The target is dodecin from Microvirga.

Target sequence: MSIVKMVELSSQSTSSWEDATRQAVERASQSLRNIRSVWVKEFEAVVENEQVTQFRVVLKVAFQLEEGTSARSTRSMGSEEIQGLE

Starting antibody Fv, numbered sequentially along its heavy (H:) and light (L:) chains: VH: QVQLVESGGGVVRPGRSLRLSCAASGFTFSNYSMNWVRQAPGKGLEWVAYIRFDGSEKYYRDSVKGRFTISRDDSKNTLYLQMNSLRTEDTAVYYCARQGSLDDDLYLQDGGMDVWGLGTTVTVSS VL: DIVMTQSPLSLSVTPGEPASISCRSSQSLDEPGSDVFVDWYLQKPGHSPQLLIYLEYLRASGVPDRFSGSGSGTEYTLKISRVEAEDVGVYYCMQSGDYPYTFGQGTKLEIK

Co-folded model of the target and the binder:
């Protein structure tokens, strides 16, 4: 099994690690294509004044390869939106 | 206002030390991984060091390993570069640079340095 | 270390015309299942660098849509569809797929 470098993202929520993860996926989908899953690498609770103030996650973003590509990077940002080429 | 301001540069002789500081404002510093990047006079950009948002990982270019130490103090919103045993080839403008984010509060751990300071000049000469 | 080699090193462009800058890596930066960690930066005369493109193809906030990035394997390209006077400066590619991060040597873009 080969080792690959995935985008790593940190994200946080005042509510929970689950909410941090859900928000991260929703927001990342605005930019990153074909997200298949995320791997939670780390959980952290940020503590201030003896209280948890943030639930932080570090995520590795896994995606499903499109046929005929070696990586995710096939989207041109700054050219016309190409909706019919999916 | 998102801003990074470097300080601590100067003119020193080879073998001496300097400590650079980078004051961050306008964003939550503890969420971001940070870099130092330098540029020798009339030359291109050269990455120097990286520190993870929680300080748990630090990486250096080979030519500065053992001489330079990157650190951060989140309580002061400040990034540091301790430069020991300075050499003439360390002469450069030193920039601090913030790892970027996707869309909103999703913080990249590699690449995408989206905010840079104005730089501070280090001159090492005899 | 991964070496990033830019070409051309200097480019003179008539306003309104397209420009293309390429960056070649000493080893492949795209692998199955991996993202491509290539950034493009512009350093305008007298200024700090500014991010244009990251993750090979994503445009940074506030960057005009005339800038685009593409590539695969060892070849990566920044394109400017219509060069404007404000685009003058030195362009750098950088890879962040492996430590140390490495920049290309830069491409100076000037207006004819």
């Amino acid at each position: 099994m080969s080792i690959v470098k995935m985008v790593e993202l940190s994200s946080q929520s005042t509510s929970s690690w689950e909410d941090a993860t859900r928000q991260a996926v929703e927001r990342a989908s605005q930019s990153l294509r074909n997200i298949r899953s995320v791997w939670v690498k780390e959980f952290e609770a940020v503590v201030e004044n003896e209280q948890v103030t943030q639930f932080r996650v570090v995520l590795k973003v896994a995606f499903q390869l499109e046929e005929g590509t070696s990586a995710r990077s096939t989207r041109s940002m700054g050219s016309e939106e190409i909706q019919g080429l999916e | 206002q998102v801003q990074l301001v470097e300080s601590g540069g100067g003119v020193v002789r080879p073998g001496r030390s300097l400590r650079l500081s980078c004051a961050a404002s306008g964003f939550t510093f503890s969420n971001y991984s940070m870099n130092w990047v330098r540029q020798a006079p009339g030359k291109g950009l050269e990455w120097v060091a990286y520190i993870r948002f929680d300080g748990s990982e630090k990486y250096y270019r080979d030519s500065v390993k053992g001489r330079f130490t990157i650190s951060r103090d989140d309580s002061k919103n400040t990034l540091y570069l301790q430069m020991n045993s300075l050499r003439t080839e360390d002469t450069a403008v030193y920039y601090c640079a913030r790892q970027g984010s996707l869309d909103d509060d999703l913080y990249l751990q590699d690449g995408g340095m989206d905010v840079w300071g104005l730089g501070t000049t280090v001159t090492v000469s005899s | 270390d991964i070496v990033m080699t830019q070409s051309p090193l200097s480019l003179s462009v008539t306003p309104g015309e397209p420009a293309s800058i390429s960056c070649r890596s000493s080893q492949s930066l795209d692998e199955p299942g991996s993202d491509v960690f290539v950034d493009w930066y512009l350093q305008k005369p007298g200024h700090s660098p500014q991010l244009l493109i990251y993750l090979e193809y994503l445009r940074a906030s506030g960057v005009p849509d005339r800038f685009s990035g593409s590539g695969s394997g060892t070849e990566y390209t920044l394109k400017i569809s219509r060069v404007e006077a404000e685009d003058v400066g030195v362009y750098y590619c950088m890879q962040s797929g492996d430590y140390p991060y490495t920049f290309g040597q830069g491409t100076k873009l000037e207006i004819k």

All structures and binding effects here are computed estimates that only experiments could confirm.

## H:Phe53Pro and L:Tyr57Phe

True or false: H:Phe53Pro with L:Tyr57Phe would cost the antibody some binding. True, and the predicted loss is large, so the starting design remains our reference, the best so far.

H:Phe53, in CDR-H2, rests against target strand residues Ser10, Arg56 and Val58, while L:Tyr57, in CDR-L2, lies against target Arg75. The candidate has no reliable modelled placement, and we cannot divide the blame between its mutations.

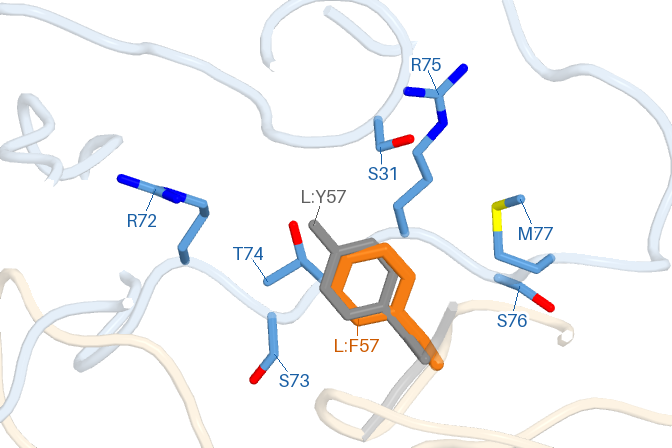
L:Tyr57Phe is overlaid on the reference pose, with the old side chain gray, the new one orange, and target residues including Ser31, Arg72 and Arg75 blue. Each close-up shows one of several predicted models, with close polar atoms joined by dashes; the discussion ignores those that don't recur across predictions.

## L:Leu58Val

Is L:Leu58Val a gain or a loss for binding, in your view? A large loss, by prediction.

This CDR-L2 leucine touches Ser31 in the target's helix. The shorter valine may not fit the same way, but the complex is too uncertain to show that.

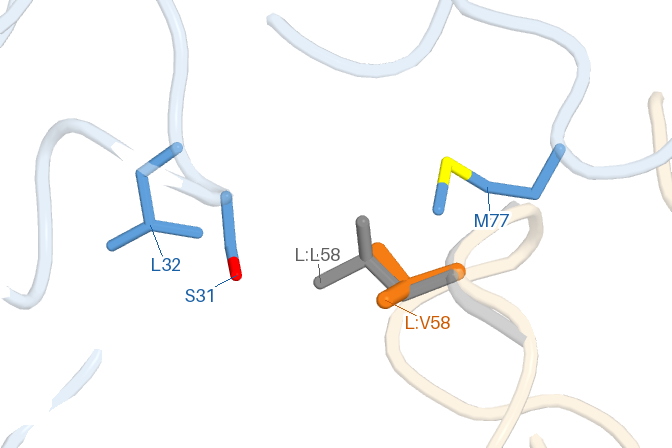
L:Leu58Val is overlaid on the reference pose beside target Ser31, Leu32 and Met77.

## L:Glu56Arg and L:Arg59Ser

If we swap in L:Glu56Arg and L:Arg59Ser, does the antibody hold on any differently? Yes, its predicted hold is far weaker.

Neither original CDR-L2 residue contacts the target consistently, and the candidate finds no dependable binding position. One charge is reversed and another removed, but the contacts do not explain the result.

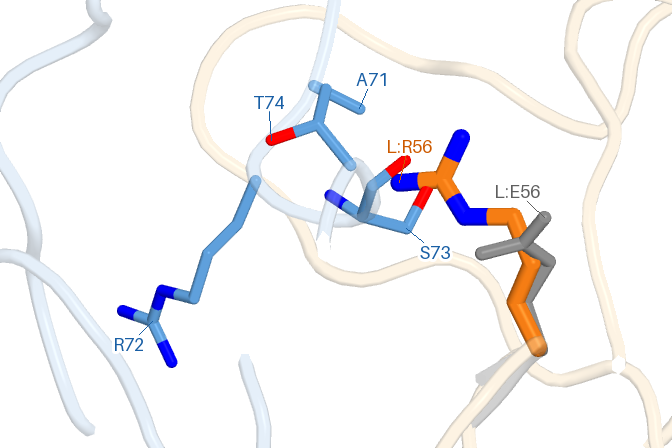
L:Glu56Arg is overlaid on the reference pose near target Ala71 through Thr74.

## L:Ser34Gln

True or false: L:Ser34Gln would weaken binding. True, predicted binding falls.

In CDR-L1, the serine sits against target Val4 and hydrogen-bonds to the backbone of Lys5. Glutamine only grazes them. The antibody shifts, and neighbouring L:Asp35 loses its hydrogen bonds to the target backbone at Lys5 and Val7, plus its salt bridge with Arg72. The longer side chain probably fits this close approach poorly.

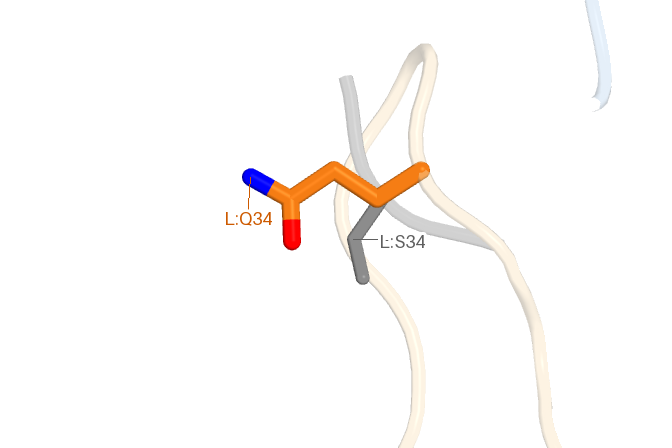
L:Ser34Gln is shown with the reference laid onto the candidate's pose.

## L:Glu31Val

Would you call L:Glu31Val a gain or a loss? The prediction is a heavy loss.

This CDR-L1 glutamate merely brushes target Ser70, and valine makes no lasting contact. Yet the pose changes: H:Asp110 gives up its salt bridge with target Lys5 and approaches the like-charged Glu8, though it gains a hydrogen bond to that residue's backbone. The damage may therefore be indirect.

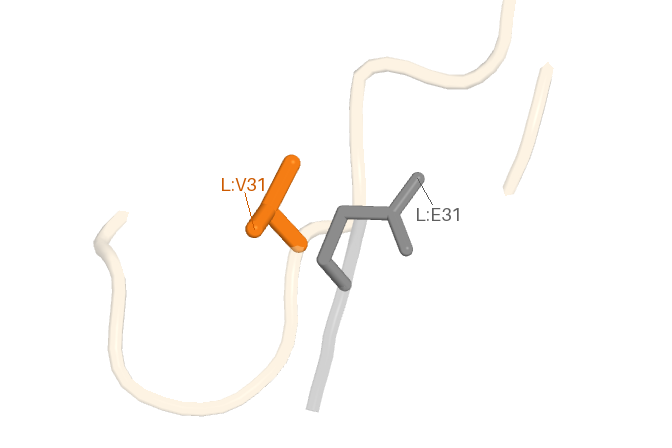
L:Glu31Val is shown with the reference laid onto the candidate's pose.

## H:Phe53Trp and H:Leu106Phe

With H:Phe53Trp and H:Leu106Phe, does the grip change? Yes, it is predicted to loosen.

Tryptophan keeps only a faint touch on target Ser10. In CDR-H3, H:Leu106 spans target strand residue Leu9 and helix residues Ala24, Arg27 and Ala28; phenylalanine keeps the helix contacts and adds Ser11 and Gln23, but loses Leu9. As the antibody moves, H:Leu102 also leaves target Leu9 and Leu32. Extra bulk at either position could be responsible.

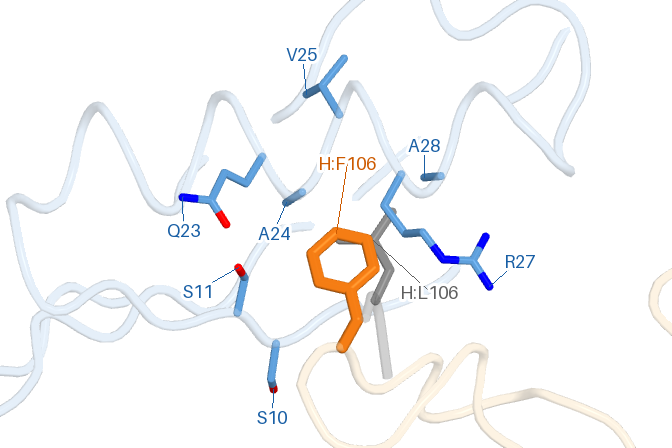
H:Leu106Phe is shown with target residues including Ser11, Gln23, Ala24, Arg27 and Ala28.

## H:Leu106Lys

True or false: H:Leu106Lys would cost binding. True, a great deal of predicted binding is lost.

No trustworthy complex emerges. Leucine occupies a largely hydrophobic patch, where lysine would presumably have to bury a positive charge near target Arg27.

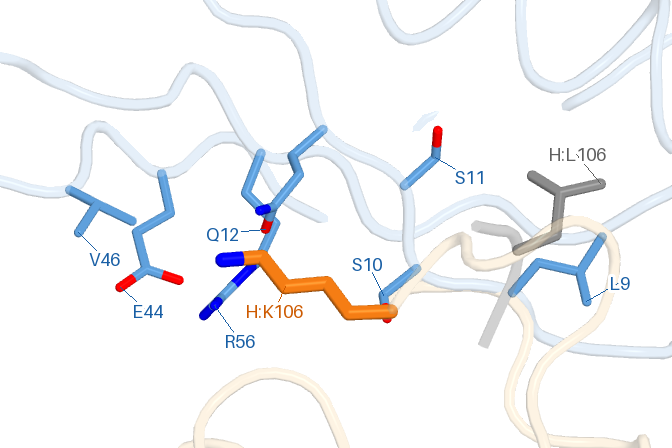
H:Leu106Lys is overlaid on the reference pose, with target residues including Leu9, Ser10, Ser11 and Gln12.

## H:Asp105Asn

What do you expect from H:Asp105Asn, a gain or a loss? A predicted gain, and this candidate becomes the reference.

The CDR-H3 aspartate only skims target Ser10, Ser11 and Arg27. Asparagine hydrogen-bonds to Ser11 through both backbone and side chain, bonds to the backbone of Gln12, and rests against that residue. An amide can donate hydrogen bonds where a carboxylate only accepts them, which likely suits this strand.

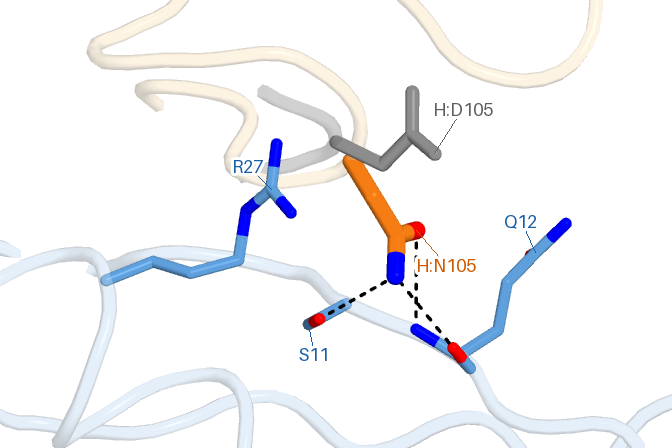
H:Asp105Asn is shown with target Ser11, Gln12 and Arg27.

## L:Glu56Asp

If we now add L:Glu56Asp, does the antibody hold on any differently? Yes, it is predicted to hold better, and the reference now carries this mutation alongside H:Asp105Asn.

Aspartate keeps the charge on a shorter side chain and lightly touches target Lys5 and Leu65, where glutamate had no regular partner. The pose adjusts, bringing H:Asp103 against target Arg27, H:Gln109 against Leu9, and the L:Leu29 backbone into a hydrogen bond with Lys5. The salt bridge from H:Asp110 to Lys5 disappears. The benefit may come from this wider rearrangement.

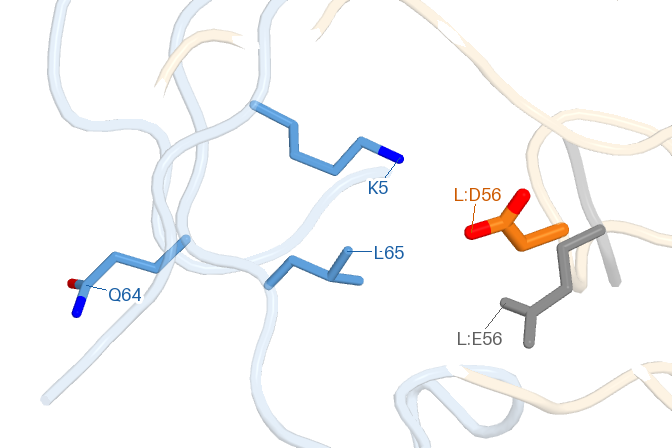
L:Glu56Asp is shown with target Lys5, Gln64 and Leu65.

## H:Leu106Asp

True or false: H:Leu106Asp would reduce binding. True, and severely so in the prediction.

Leucine's contacts with the target strand and helix give way to a complex that cannot be placed with confidence. Since both charges fare badly here, the patch appears to need a nonpolar side chain.

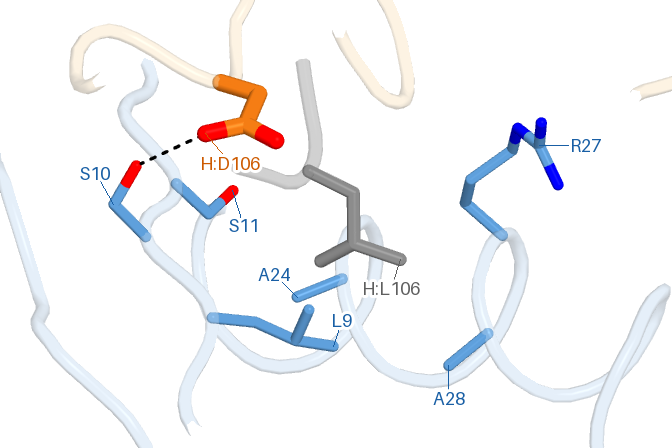
H:Leu106Asp is shown with target residues including Leu9, Ala24, Arg27 and Ala28.

## H:Asn105Leu and H:Gln109Tyr

Is H:Asn105Leu with H:Gln109Tyr a gain or a loss, would you say? A large computed loss.

Leucine cannot make asparagine's side-chain hydrogen bonds. H:Gln109, also in CDR-H3, pairs backbones with target Glu8, lies against Glu8 and Leu9, and hydrogen-bonds to Ser10, an arrangement a bulky ring might disturb. The candidate's placement is unresolved, and either mutation could be at fault.

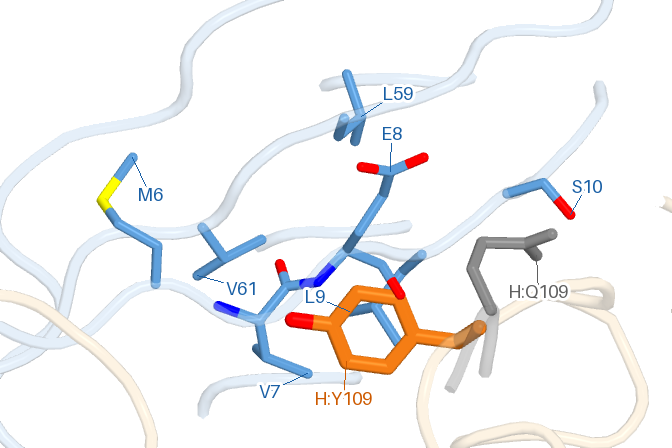
H:Gln109Tyr is overlaid on the reference pose, with target residues including Glu8, Leu9 and Ser10.

## L:Leu58Thr

Does swapping in L:Leu58Thr alter the hold on the target? Yes, the modelled hold is much weaker.

Threonine scarcely reaches target Ser31. The antibody shifts, recovering the H:Asp110 salt bridge but losing the contacts of L:Leu29 and L:Asp30 with target Lys5 and of H:Gln109 with Leu9. Like valine, threonine is short and branches near the backbone, so shape may matter more than polarity here.

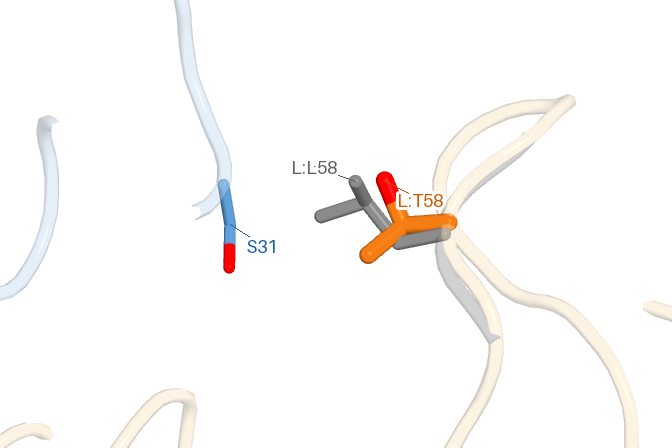
L:Leu58Thr is shown near target Ser31, with the reference laid onto the candidate's pose.

## L:Tyr57Asp

True or false: L:Tyr57Asp would sacrifice some binding. True, binding is predicted to drop.

In the current reference, tyrosine loosely touches a broad target surface including Leu32, Phe63 and Leu65. Aspartate instead hydrogen-bonds to target Ser76, and the pose shifts with the same trades seen for L:Leu58Thr. The new bond apparently does not repay those losses.

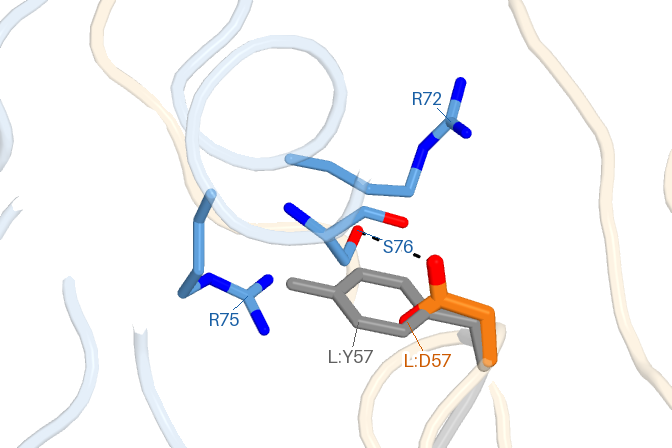
L:Tyr57Asp is shown near target Arg72, Arg75 and Ser76, with the reference laid onto the candidate's pose.

## H:Phe53Thr

Would you judge H:Phe53Thr a gain or a loss? The predicted loss is steep.

Threonine keeps none of the ring's contacts with target Ser10, Arg56 and Val58, and the antibody moves. Because this mutation comes alone, it gives our clearest evidence that phenylalanine matters here, probably by covering the face of the sheet.

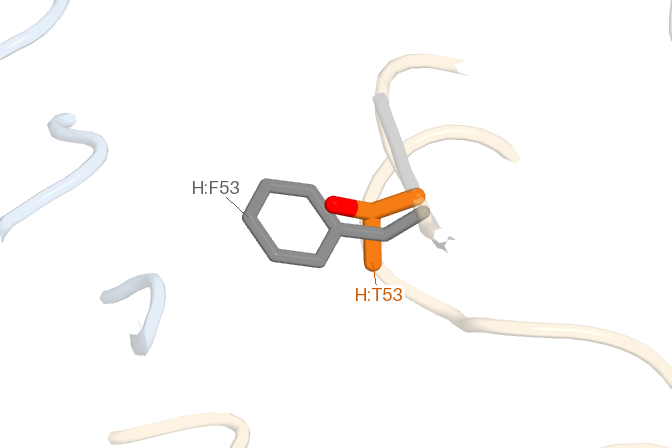
H:Phe53Thr is shown with the reference laid onto the candidate's pose.

## H:Asn105Ser

If we put in H:Asn105Ser, is the hold any different? Yes, it is predicted to be far poorer.

Serine is polar too, but may be too short to reproduce asparagine's bonds to target Ser11 and Gln12. Without a credible structure for the candidate, that remains an inference.

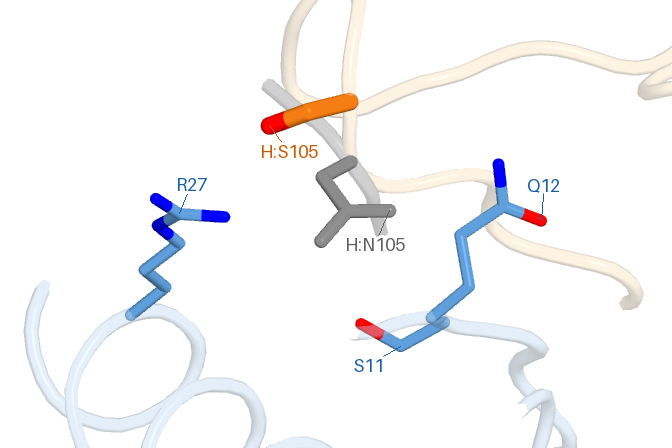
H:Asn105Ser is overlaid on the reference pose beside target Ser11, Gln12 and Arg27.

## H:Asp54Asn and L:Gly33His

True or false: H:Asp54Asn with L:Gly33His would cost binding. False; predicted binding improves, and both mutations enter the reference.

In CDR-H2, H:Asp54 sits near the like charges of target Glu42 and Glu44, whereas neutral asparagine hydrogen-bonds to Glu44. In CDR-L1, histidine keeps glycine's backbone bond with target Val4 and adds packing against Val4 and Met6. Elsewhere, H:Arg52 gains a salt bridge with target Glu8, while L:Leu58 leaves Ser31. Reduced repulsion and added packing are both plausible causes, and we cannot separate them.

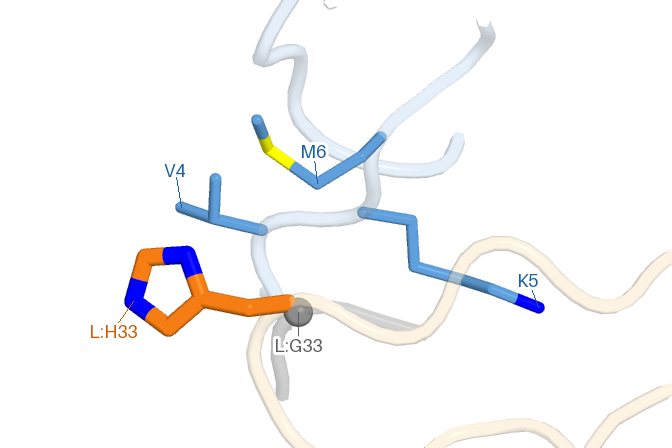
L:Gly33His is shown with target Val4, Lys5 and Met6.

## What does dodecin ask of a binder?

The best design carries H:Asp54Asn, H:Asp105Asn, L:Gly33His and L:Glu56Asp. It is predicted to bind far better than the start, with a confidently modelled interface.

Its sequence: VH: QVQLVESGGGVVRPGRSLRLSCAASGFTFSNYSMNWVRQAPGKGLEWVAYIRFNGSEKYYRDSVKGRFTISRDDSKNTLYLQMNSLRTEDTAVYYCARQGSLDDNLYLQDGGMDVWGLGTTVTVSS VL: DIVMTQSPLSLSVTPGEPASISCRSSQSLDEPHSDVFVDWYLQKPGHSPQLLIYLDYLRASGVPDRFSGSGSGTEYTLKISRVEAEDVGVYYCMQSGDYPYTFGQGTKLEIK

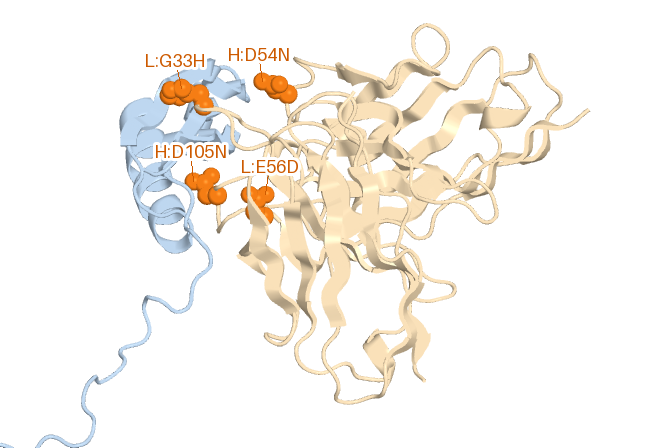
The whole final complex shows the target in pale blue and the antibody in pale orange, with side chains that differ from the start as orange spheres.

The predictions favor a CDR-H3 that follows the target strand from Glu8 to Gln12, with backbone pairing from H:Tyr107 and H:Gln109 and a hydrogen-bonding amide at H:Asn105. They favor nonpolar side chains at H:Leu102 and H:Leu106, between target Leu9 and the helix, and the ring of H:Phe53 over Ser10, Arg56 and Val58. Near the target's glutamates, the best design places positive H:Arg52 and neutral H:Asn54.

In the light chain, the favored arrangement has CDR-L1 along target Val4 to Val7, with backbone hydrogen bonds and the rings of L:His33 and L:Phe37. CDR-L2 does best with the short, acidic L:Asp56 and with L:Tyr57 and L:Leu58 retained, although direct contacts explain those preferences poorly.

The predictions argue against charge at H:106, serine at H:105, threonine at H:53, and short, branched side chains at L:58. They also disfavor glutamine at L:34 and valine at L:31, where a single mutation shifts the whole antibody on its target.